User: Here is the target, an Hsp70 family protein from Francisella tularensis, possibly just one domain: NLIHSSRKSIQELGDKVTSAEKEKIEEACKELEAATKGDDKQEIEAKTKALEEAFAPIAQKAYAEQAQAAGAQGGAKAEEPKKEEDG

And the starting nanobody: QVQLQESGGGLVQAGGSLRLSCAASGTGFNVLARGWYRQAPGKEREFVATIFSSGIIKYADSVKGRFTISRDNAKNTVYLQMNSLKPEDTAVYYCAVLVLDSRLEAYWGQGTQVTVSS

Co-folded model of the target and the binder:
Amino acid sequence: NLIHSSRKSIQELGDKVTSAEKEKIEEACKELEAATKGDDKQEIEAKTKALEEAFAPIAQKAYAEQAQAAGAQGGAKAEEPKKEEDG
Amino acid sequence: QVQLQESGGGLVQAGGSLRLSCAASGTGFNVLARGWYRQAPGKEREFVATIFSSGIIKYADSVKGRFTISRDNAKNTVYLQMNSLKPEDTAVYYCAVLVLDSRLEAYWGQGTQVTVSS
């Protein structure tokens, strides 16, 4: 359930998501929600893409934050290891 | 839990091409995006390309027009075709999967080395 997961994600991410990003995601969620009531598959697909596009900047931030943590550990290079015990 | 395996790296001369593959395995996942990042020695990991579950694609400006991301959903595999390679593309390339859950958690592969000689 993409709408549910999207709303939950911006709630859980809180301050990691700007007000502008939250507004775009919530608007896209509302539009997709409305489209699902109308049963137009093409419209539902279009609104799904719009929701994912609204997530693009947040996805890049999430990758960047997690990549920097991995890169810092990789620089100090514990074994393949993984730092992974942290997750 | 998602497990990722990269392949296809190697040594290539400038102007050459390589194709990277990343196979994913694991149990049910709400994948938002699959992508590639790279890290040169002593530098931070940087974005290269991502493909979203809907098919939306984003590239870093430094690779746009030279790299192409694609996927095979039946094999749960994402690819990165790298053309017109430059020495500055030298890095370890990491596959990543972003899972749409309550925290947008990223999972990373072990990396595959790409070295572009001049």
């Amino acid at each position: 359930n993409l709408i549910h997961s999207s709303r939950k994600s911006i709630q859980e991410l809180g301050d990691k998501v700007t007000s502008a990003e939250k507004e775009k995601i919530e608007e896209a969620c509302k539009e997709l929600e409305a489209a699902t009531k109308g049963d137009d598959k093409q419209e539902i697909e279009a609104k799904t893409k719009a929701l994912e596009e609204a997530f693009a900047p947040i996805a890049q931030k999430a990758y960047a934050e997690q990549a920097q943590a991995a890169g810092a550990q990789g620089g100090a290079k514990a074994e393949e290891p993984k730092k992974e015990e942290d997750g | 839990q998602v497990q990722l395996q990269e392949s296809g790296g190697g040594l290539v001369q400038a102007g050459g091409s390589l194709r990277l593959s990343c196979a994913a395995s694991g149990t049910g996942f709400n994948v938002l995006a699959r992508g590639w990042y790279r890290q040169a020695p002593g530098k931070e990991r940087e974005f290269v390309a991502t493909i979203f579950s809907s098919g939306i694609i984003k590239y870093a400006d430094s690779v746009k027009g030279r790299f192409t991301i694609s996927r095979d959903n039946a094999k749960n595999t994402v690819y990165l075709q790298m053309n017109s390679l430059k020495p500055e593309d030298t890095a370890v390339y990491y596959c990543a999967v972003l899972v749409l859950d309550s925290r947008l958690e990223a999972y990373w592969g072990q990396g595959t080395q790409v070295t572009v000689s001049s």

Where does it sit?

Reply: On a helical surface, including target S5 to L13 and K49 to Q68. Every structure and binding effect here comes from computation, not experiment. Numbering runs sequentially along each chain, with no antibody scheme, and all swaps are in the binder.

User: S54 in CDR2 hydrogen-bonds to target E52, and L100 in CDR3 rests against target L2, S5 and F55. Tighter or looser binding after S54D+L100Q?

Reply: Looser, as predicted, with no reliable pose. Aspartate may repel target E52, and glutamine may suit the greasy patch poorly. The starting design remains the reference.

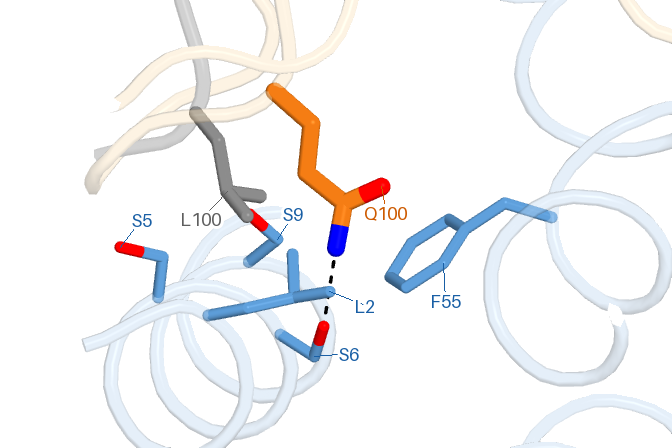
L100Q near target L2, S5 and F55, with the old side chain gray, the new orange and target residues blue. Throughout, dashed lines are the polar contacts of just the one model drawn; the text counts only contacts that most of the models share.

User: I56 lies against target K49 and E53, and A96 against target Y63. Could I56Y+A96W boost affinity?

Reply: No, the prediction is reduced binding, without a dependable pose. Both swaps add bulk, and tryptophan may not fit where alanine did.

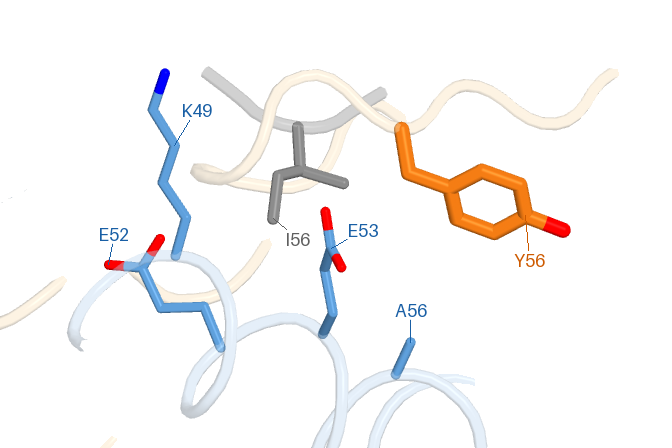
I56Y beside target K49 and E53.

User: L100 and L104 both contact target F55, and L104 also reaches target L13. Is binding enhanced by L100N+L104Y?

Reply: No, it is predicted to diminish, and the placement is uncertain. This hydrophobic patch probably prefers leucines to a polar amide or a broad ring.

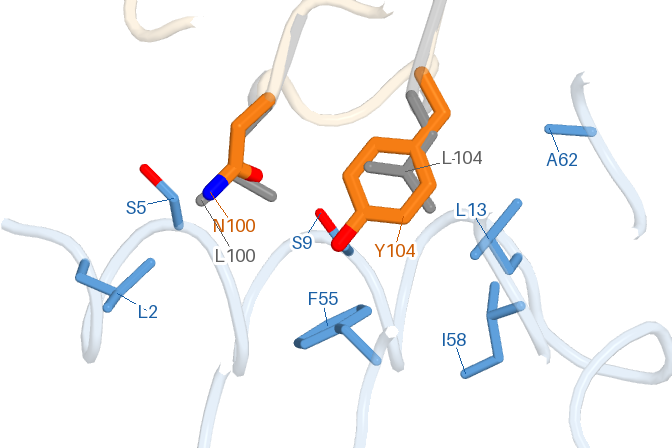
L100N+L104Y around target L13 and F55.

User: F52 covers target E52, A56 and A59, while L98 meets target A59 and Y63. True or false: F52N+L98T would favor binding.

Reply: False; the model disfavors it and settles on no pose. Smaller, polar side chains likely leave the target's alanines poorly covered.

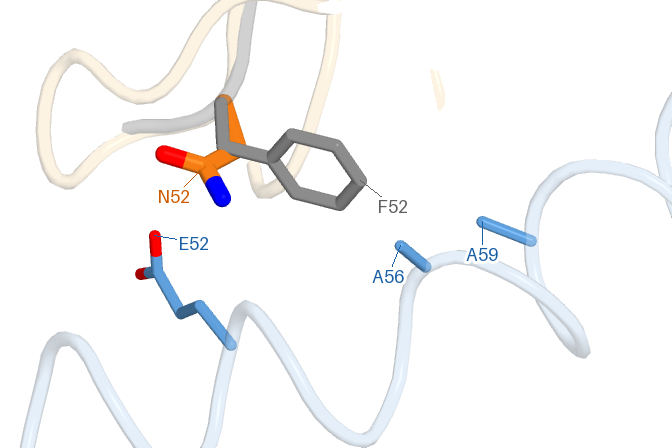
F52N, laid onto the earlier design's pose, by target E52, A56 and A59.

User: S53 and S54 hydrogen-bond to target E52, with I56 against target K49 and E53. Is binding better after S53Y+S54N+I56H, or not?

Reply: Not. It's computed to be worse, with no trustworthy pose. Larger residues may disrupt the serines' close approach to that glutamate.

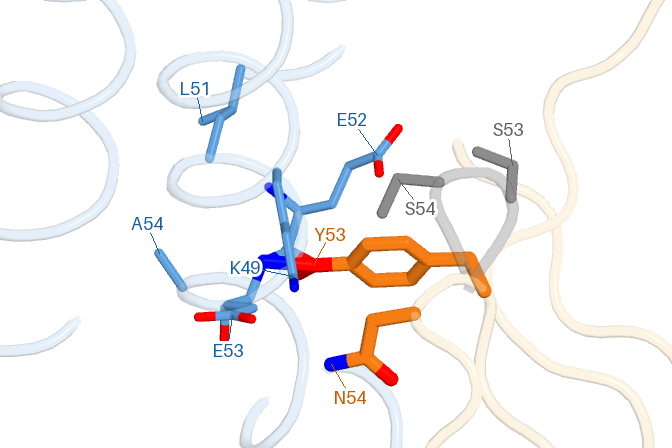
S53Y and S54N near target K49, E52 and E53.

User: K58 in CDR2 only grazes target E53, as R103 in CDR3 does target L13. Tighter or looser after K58Y+R103G?

Reply: Tighter, by prediction, so this becomes the reference. Y58 lies on target A56, the G103 backbone hydrogen-bonds to target S9, and L104 gains target I58, though binder contacts with target Q68 and K8 go. The ring may add useful cover while glycine lets CDR3 settle closer.

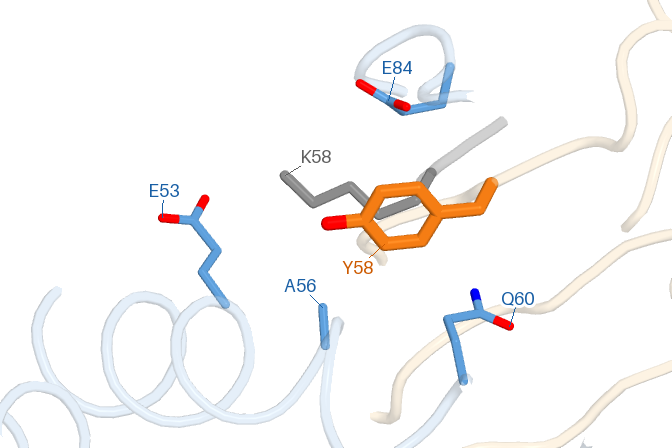
K58Y near target E53, A56 and Q60.

User: A33 in CDR1 bonds through its backbone to target Y63, and A106 nestles against target Y63 and Q66. Could A33Y+A106W boost binding?

Reply: No, a large drop is predicted, and no convincing pose emerges. Two big rings probably crowd target Y63.

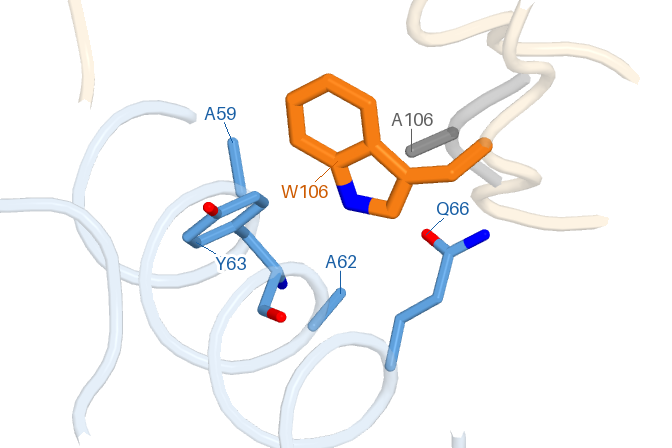
A106W beside target Y63 and Q66.

User: R34 brushes target Y63, and E105 brushes target Q66. Does R34V+E105T enhance binding?

Reply: No, it is essentially unaltered in the model, and the reference stays. Both replacements remain peripheral, suggesting these side chains contribute little. Hydrogen bonds appear from S53 to target E52 and A96 to target Y63, without evident benefit.

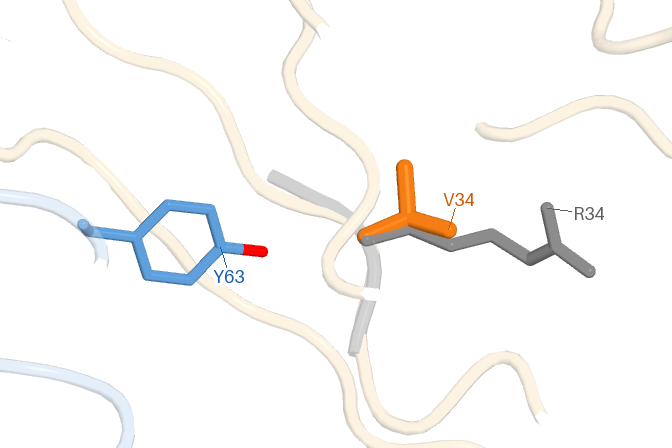
R34V near target Y63.

User: I57 has no lasting target contact, while L98 leans on target A59 and Y63. True or false: I57L+L98V would favor binding.

Reply: False; weaker binding is expected, with the pose unresolved. Valine, like threonine earlier, may be too short at 98, though neither swap comes alone.

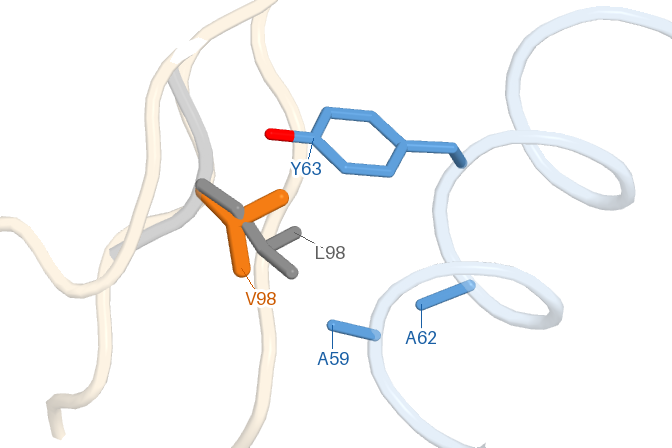
L98V by target A59, A62 and Y63.

User: V97 skims target Y63, D101 skims target K8 and S9, and A106 sits against target Y63 and Q66. Is binding better after V97S+D101S+A106T, or not?

Reply: Not. The prediction is worse, lacking a firm pose. Threonine may crowd position 106, or losing valine may unsettle the base of CDR3.

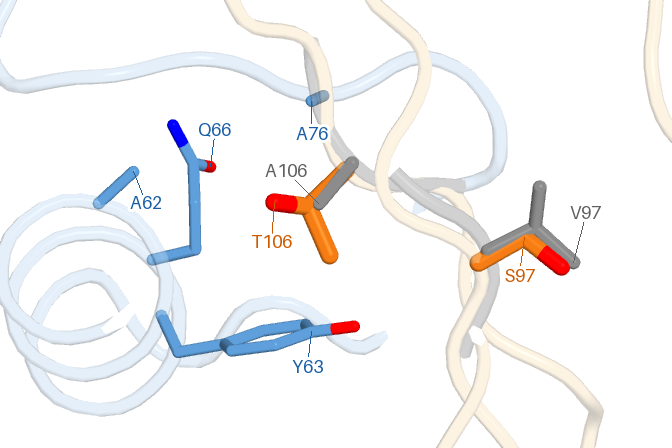
A106T and V97S near target Y63 and Q66.

User: A33 has its backbone bond to target Y63, F52 covers target E52, A56 and A59, and E105 is marginal at target Q66. Tighter or looser after A33N+F52Y+E105R?

Reply: Much tighter, computationally, making this the new reference. N33 both hydrogen-bonds to target Y63 and presses against it. Y52 keeps target E52 and A56, R105 stays marginal, and L100 picks up target S6. Asparagine's small polar side chain plausibly suits the target tyrosine, but its share isn't isolated.

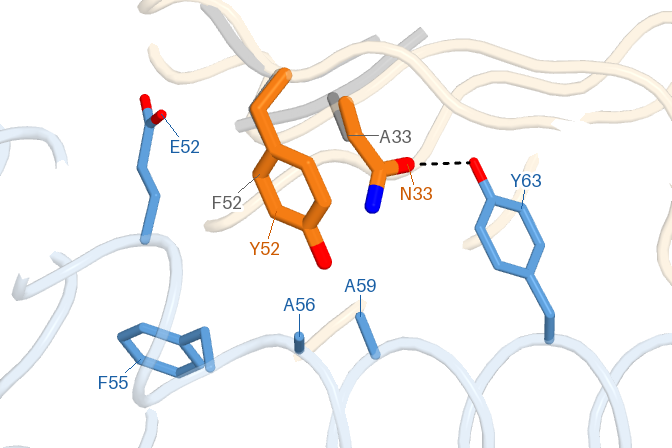
F52Y and A33N around target E52, A56 and Y63.

User: With N33 on target Y63, Y52 on target E52 and A56, and S102 hydrogen-bonded to target K8, could N33A+Y52F+S102G boost binding?

Reply: No, predicted binding falls sharply. A33 bonds to target Y63 only through its backbone, F52 regains target A59, and G102 loses the bond to target K8. Hydrogen bonds from Y37 to target Q60 and L98 to target Y63 also vanish. Since R105 is retained, this points toward N33, Y52 or both mattering, though S102G clouds the comparison.

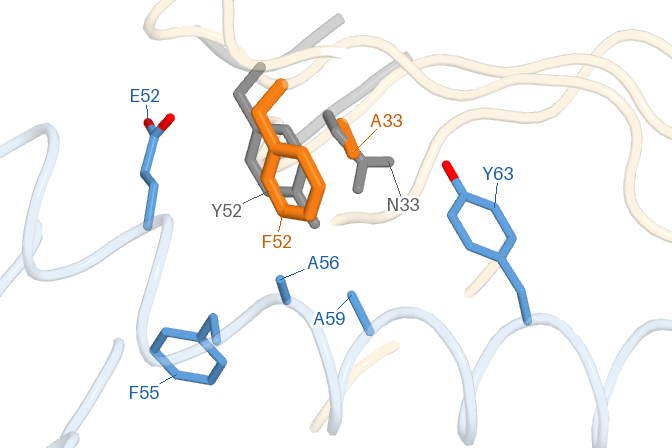
Y52F and N33A around target E52, A59 and Y63.

User: Y59 grazes target E84, S102 bonds to target K8, and R105 grazes target Q66. Is binding enhanced by Y59G+S102N+R105S?

Reply: No, modelled binding is about level, so the reference holds. All three replacements make only glancing contact. Neither the arginine nor the bond to target K8 seems essential.

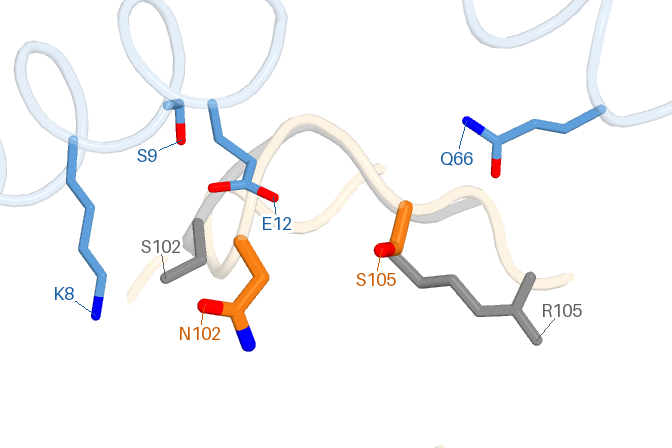
S102N and R105S near target K8, E12 and Q66.

User: N30 in CDR1 hydrogen-bonds to target S5, Y58 lies on target A56, and the G103 backbone bonds to target S9. True or false: N30Y+Y58F+G103A would favor binding.

Reply: False; the computation disfavors it. Y30 trades target S5 for contact with target L2 and a hydrogen bond to target E52. F58 keeps target A56, but A103 loses the backbone bond. Even a methyl group may hinder the turn that glycine allows, although the other swaps could contribute.

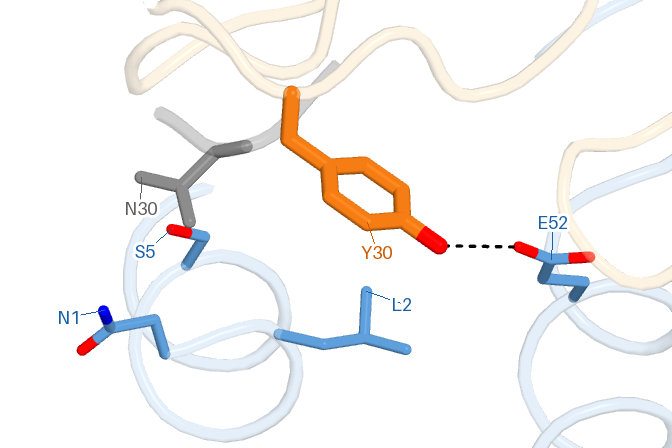
N30Y near target L2, S5 and E52.

User: G28 in CDR1 makes no steady contact, and D101 just brushes target S9. Is binding better after G28I+D101S, or not?

Reply: Better, yes, as modelled, and it becomes the reference. I28 stays off the target and S101 only skims target E12, but the S102 and G103 backbones now hydrogen-bond to that glutamate, and L104 gains contact with target F55. Removing a negative charge may let the loop approach target E12. The contacts don't explain any role for I28.

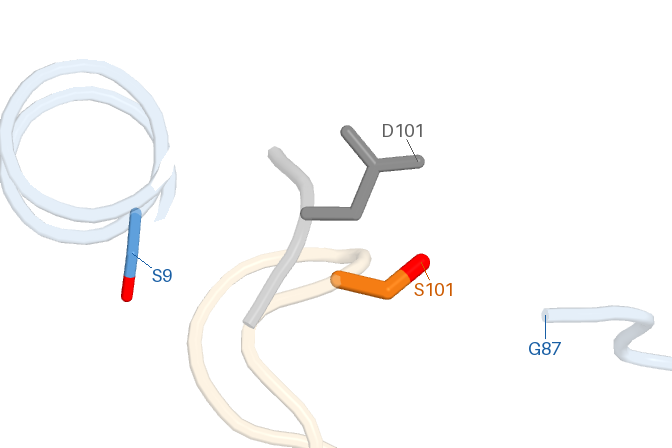
D101S near target S9.

User: A96 abuts target Y63, and the G103 backbone bonds to target S9 and E12. Tighter or looser after A96L+G103Y?

Reply: Far looser, the model predicts, with no credible pose. Both positions probably lack room, consistent with the earlier designs carrying A96W and G103A.

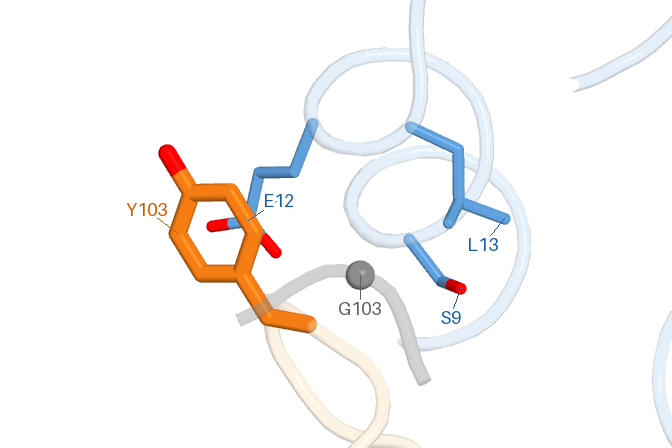
G103Y, laid onto the earlier design's pose, by target S9, E12 and L13.

User: L32 rests on target F55, and N33 engages target Y63. Could L32A+N33K boost binding?

Reply: No, a steep loss is expected, and the pose is unreliable. Alanine likely uncovers target F55, while lysine may be too long and charged for the space beside target Y63.

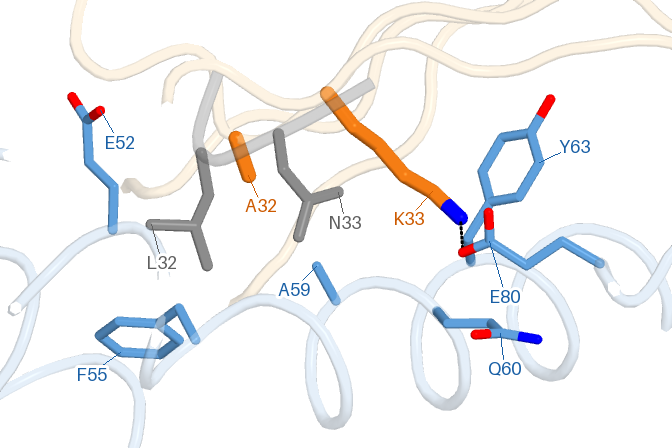
N33K and L32A near target F55 and Y63.

User: N33 hydrogen-bonds to target Y63, S53 grazes target E52, and S101 grazes target E12. Is binding enhanced by N33T+S53N+S101G?

Reply: No, the model has it diminished. T33 still touches target Y63 but bonds only through its backbone, and N53 stays marginal. G101 gains a backbone bond to target S9, while S102 loses its bond to target E12. Threonine may fail to reproduce asparagine's bond, or the loop shift may be costly.

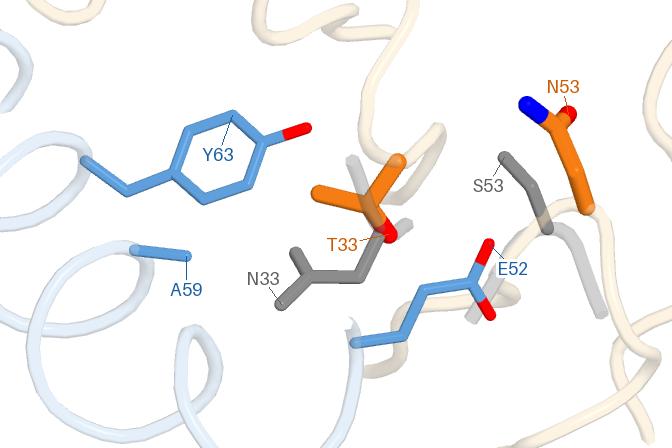
N33T and S53N near target E52 and Y63.

User: Which design comes out best overall?

Reply: The one carrying G28I+A33N+F52Y+K58Y+D101S+R103G+E105R, predicted to bind far better than the start, with a confidently modelled interface: QVQLQESGGGLVQAGGSLRLSCAASGTIFNVLNRGWYRQAPGKEREFVATIYSSGIIYYADSVKGRFTISRDNAKNTVYLQMNSLKPEDTAVYYCAVLVLSSGLRAYWGQGTQVTVSS

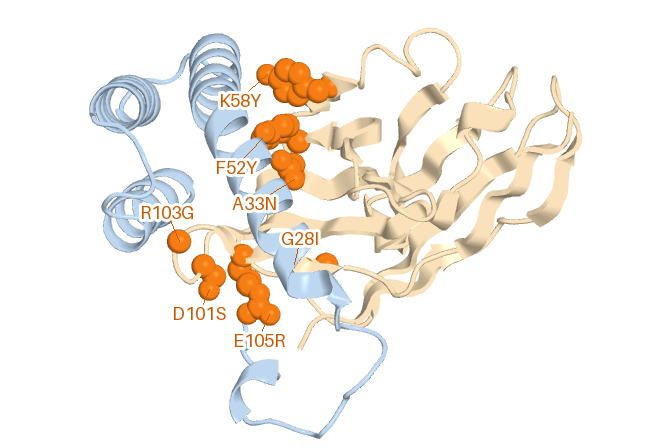
The whole final complex, target pale blue and binder pale orange, with side chains that differ from the start as orange spheres.

User: What does this target want from a binder?

Reply: The predictions favor surrounding target Y63 with asparagine at binder position 33, leucine at 98, alanines at 96 and 106, and the framework rings Y37 and W108. They favor leucines at 32, 100 and 104 over target F55, tyrosines at 52 and 58 over target A56, and S54 and I56 against target K49, E52 and E53. Near target S9 and E12, they favor small, uncharged residues at binder 101 to 103, especially G103, whose backbone makes the hydrogen bonds. Binder positions 34, 59 and 105 look tolerant.

They disfavor bulk at binder 33, 96, 103 and 106, shorter or polar replacements for the contacting leucines, and probably acidic residues beside the target's glutamates. Because every design combines swaps, each single-position preference remains an inference.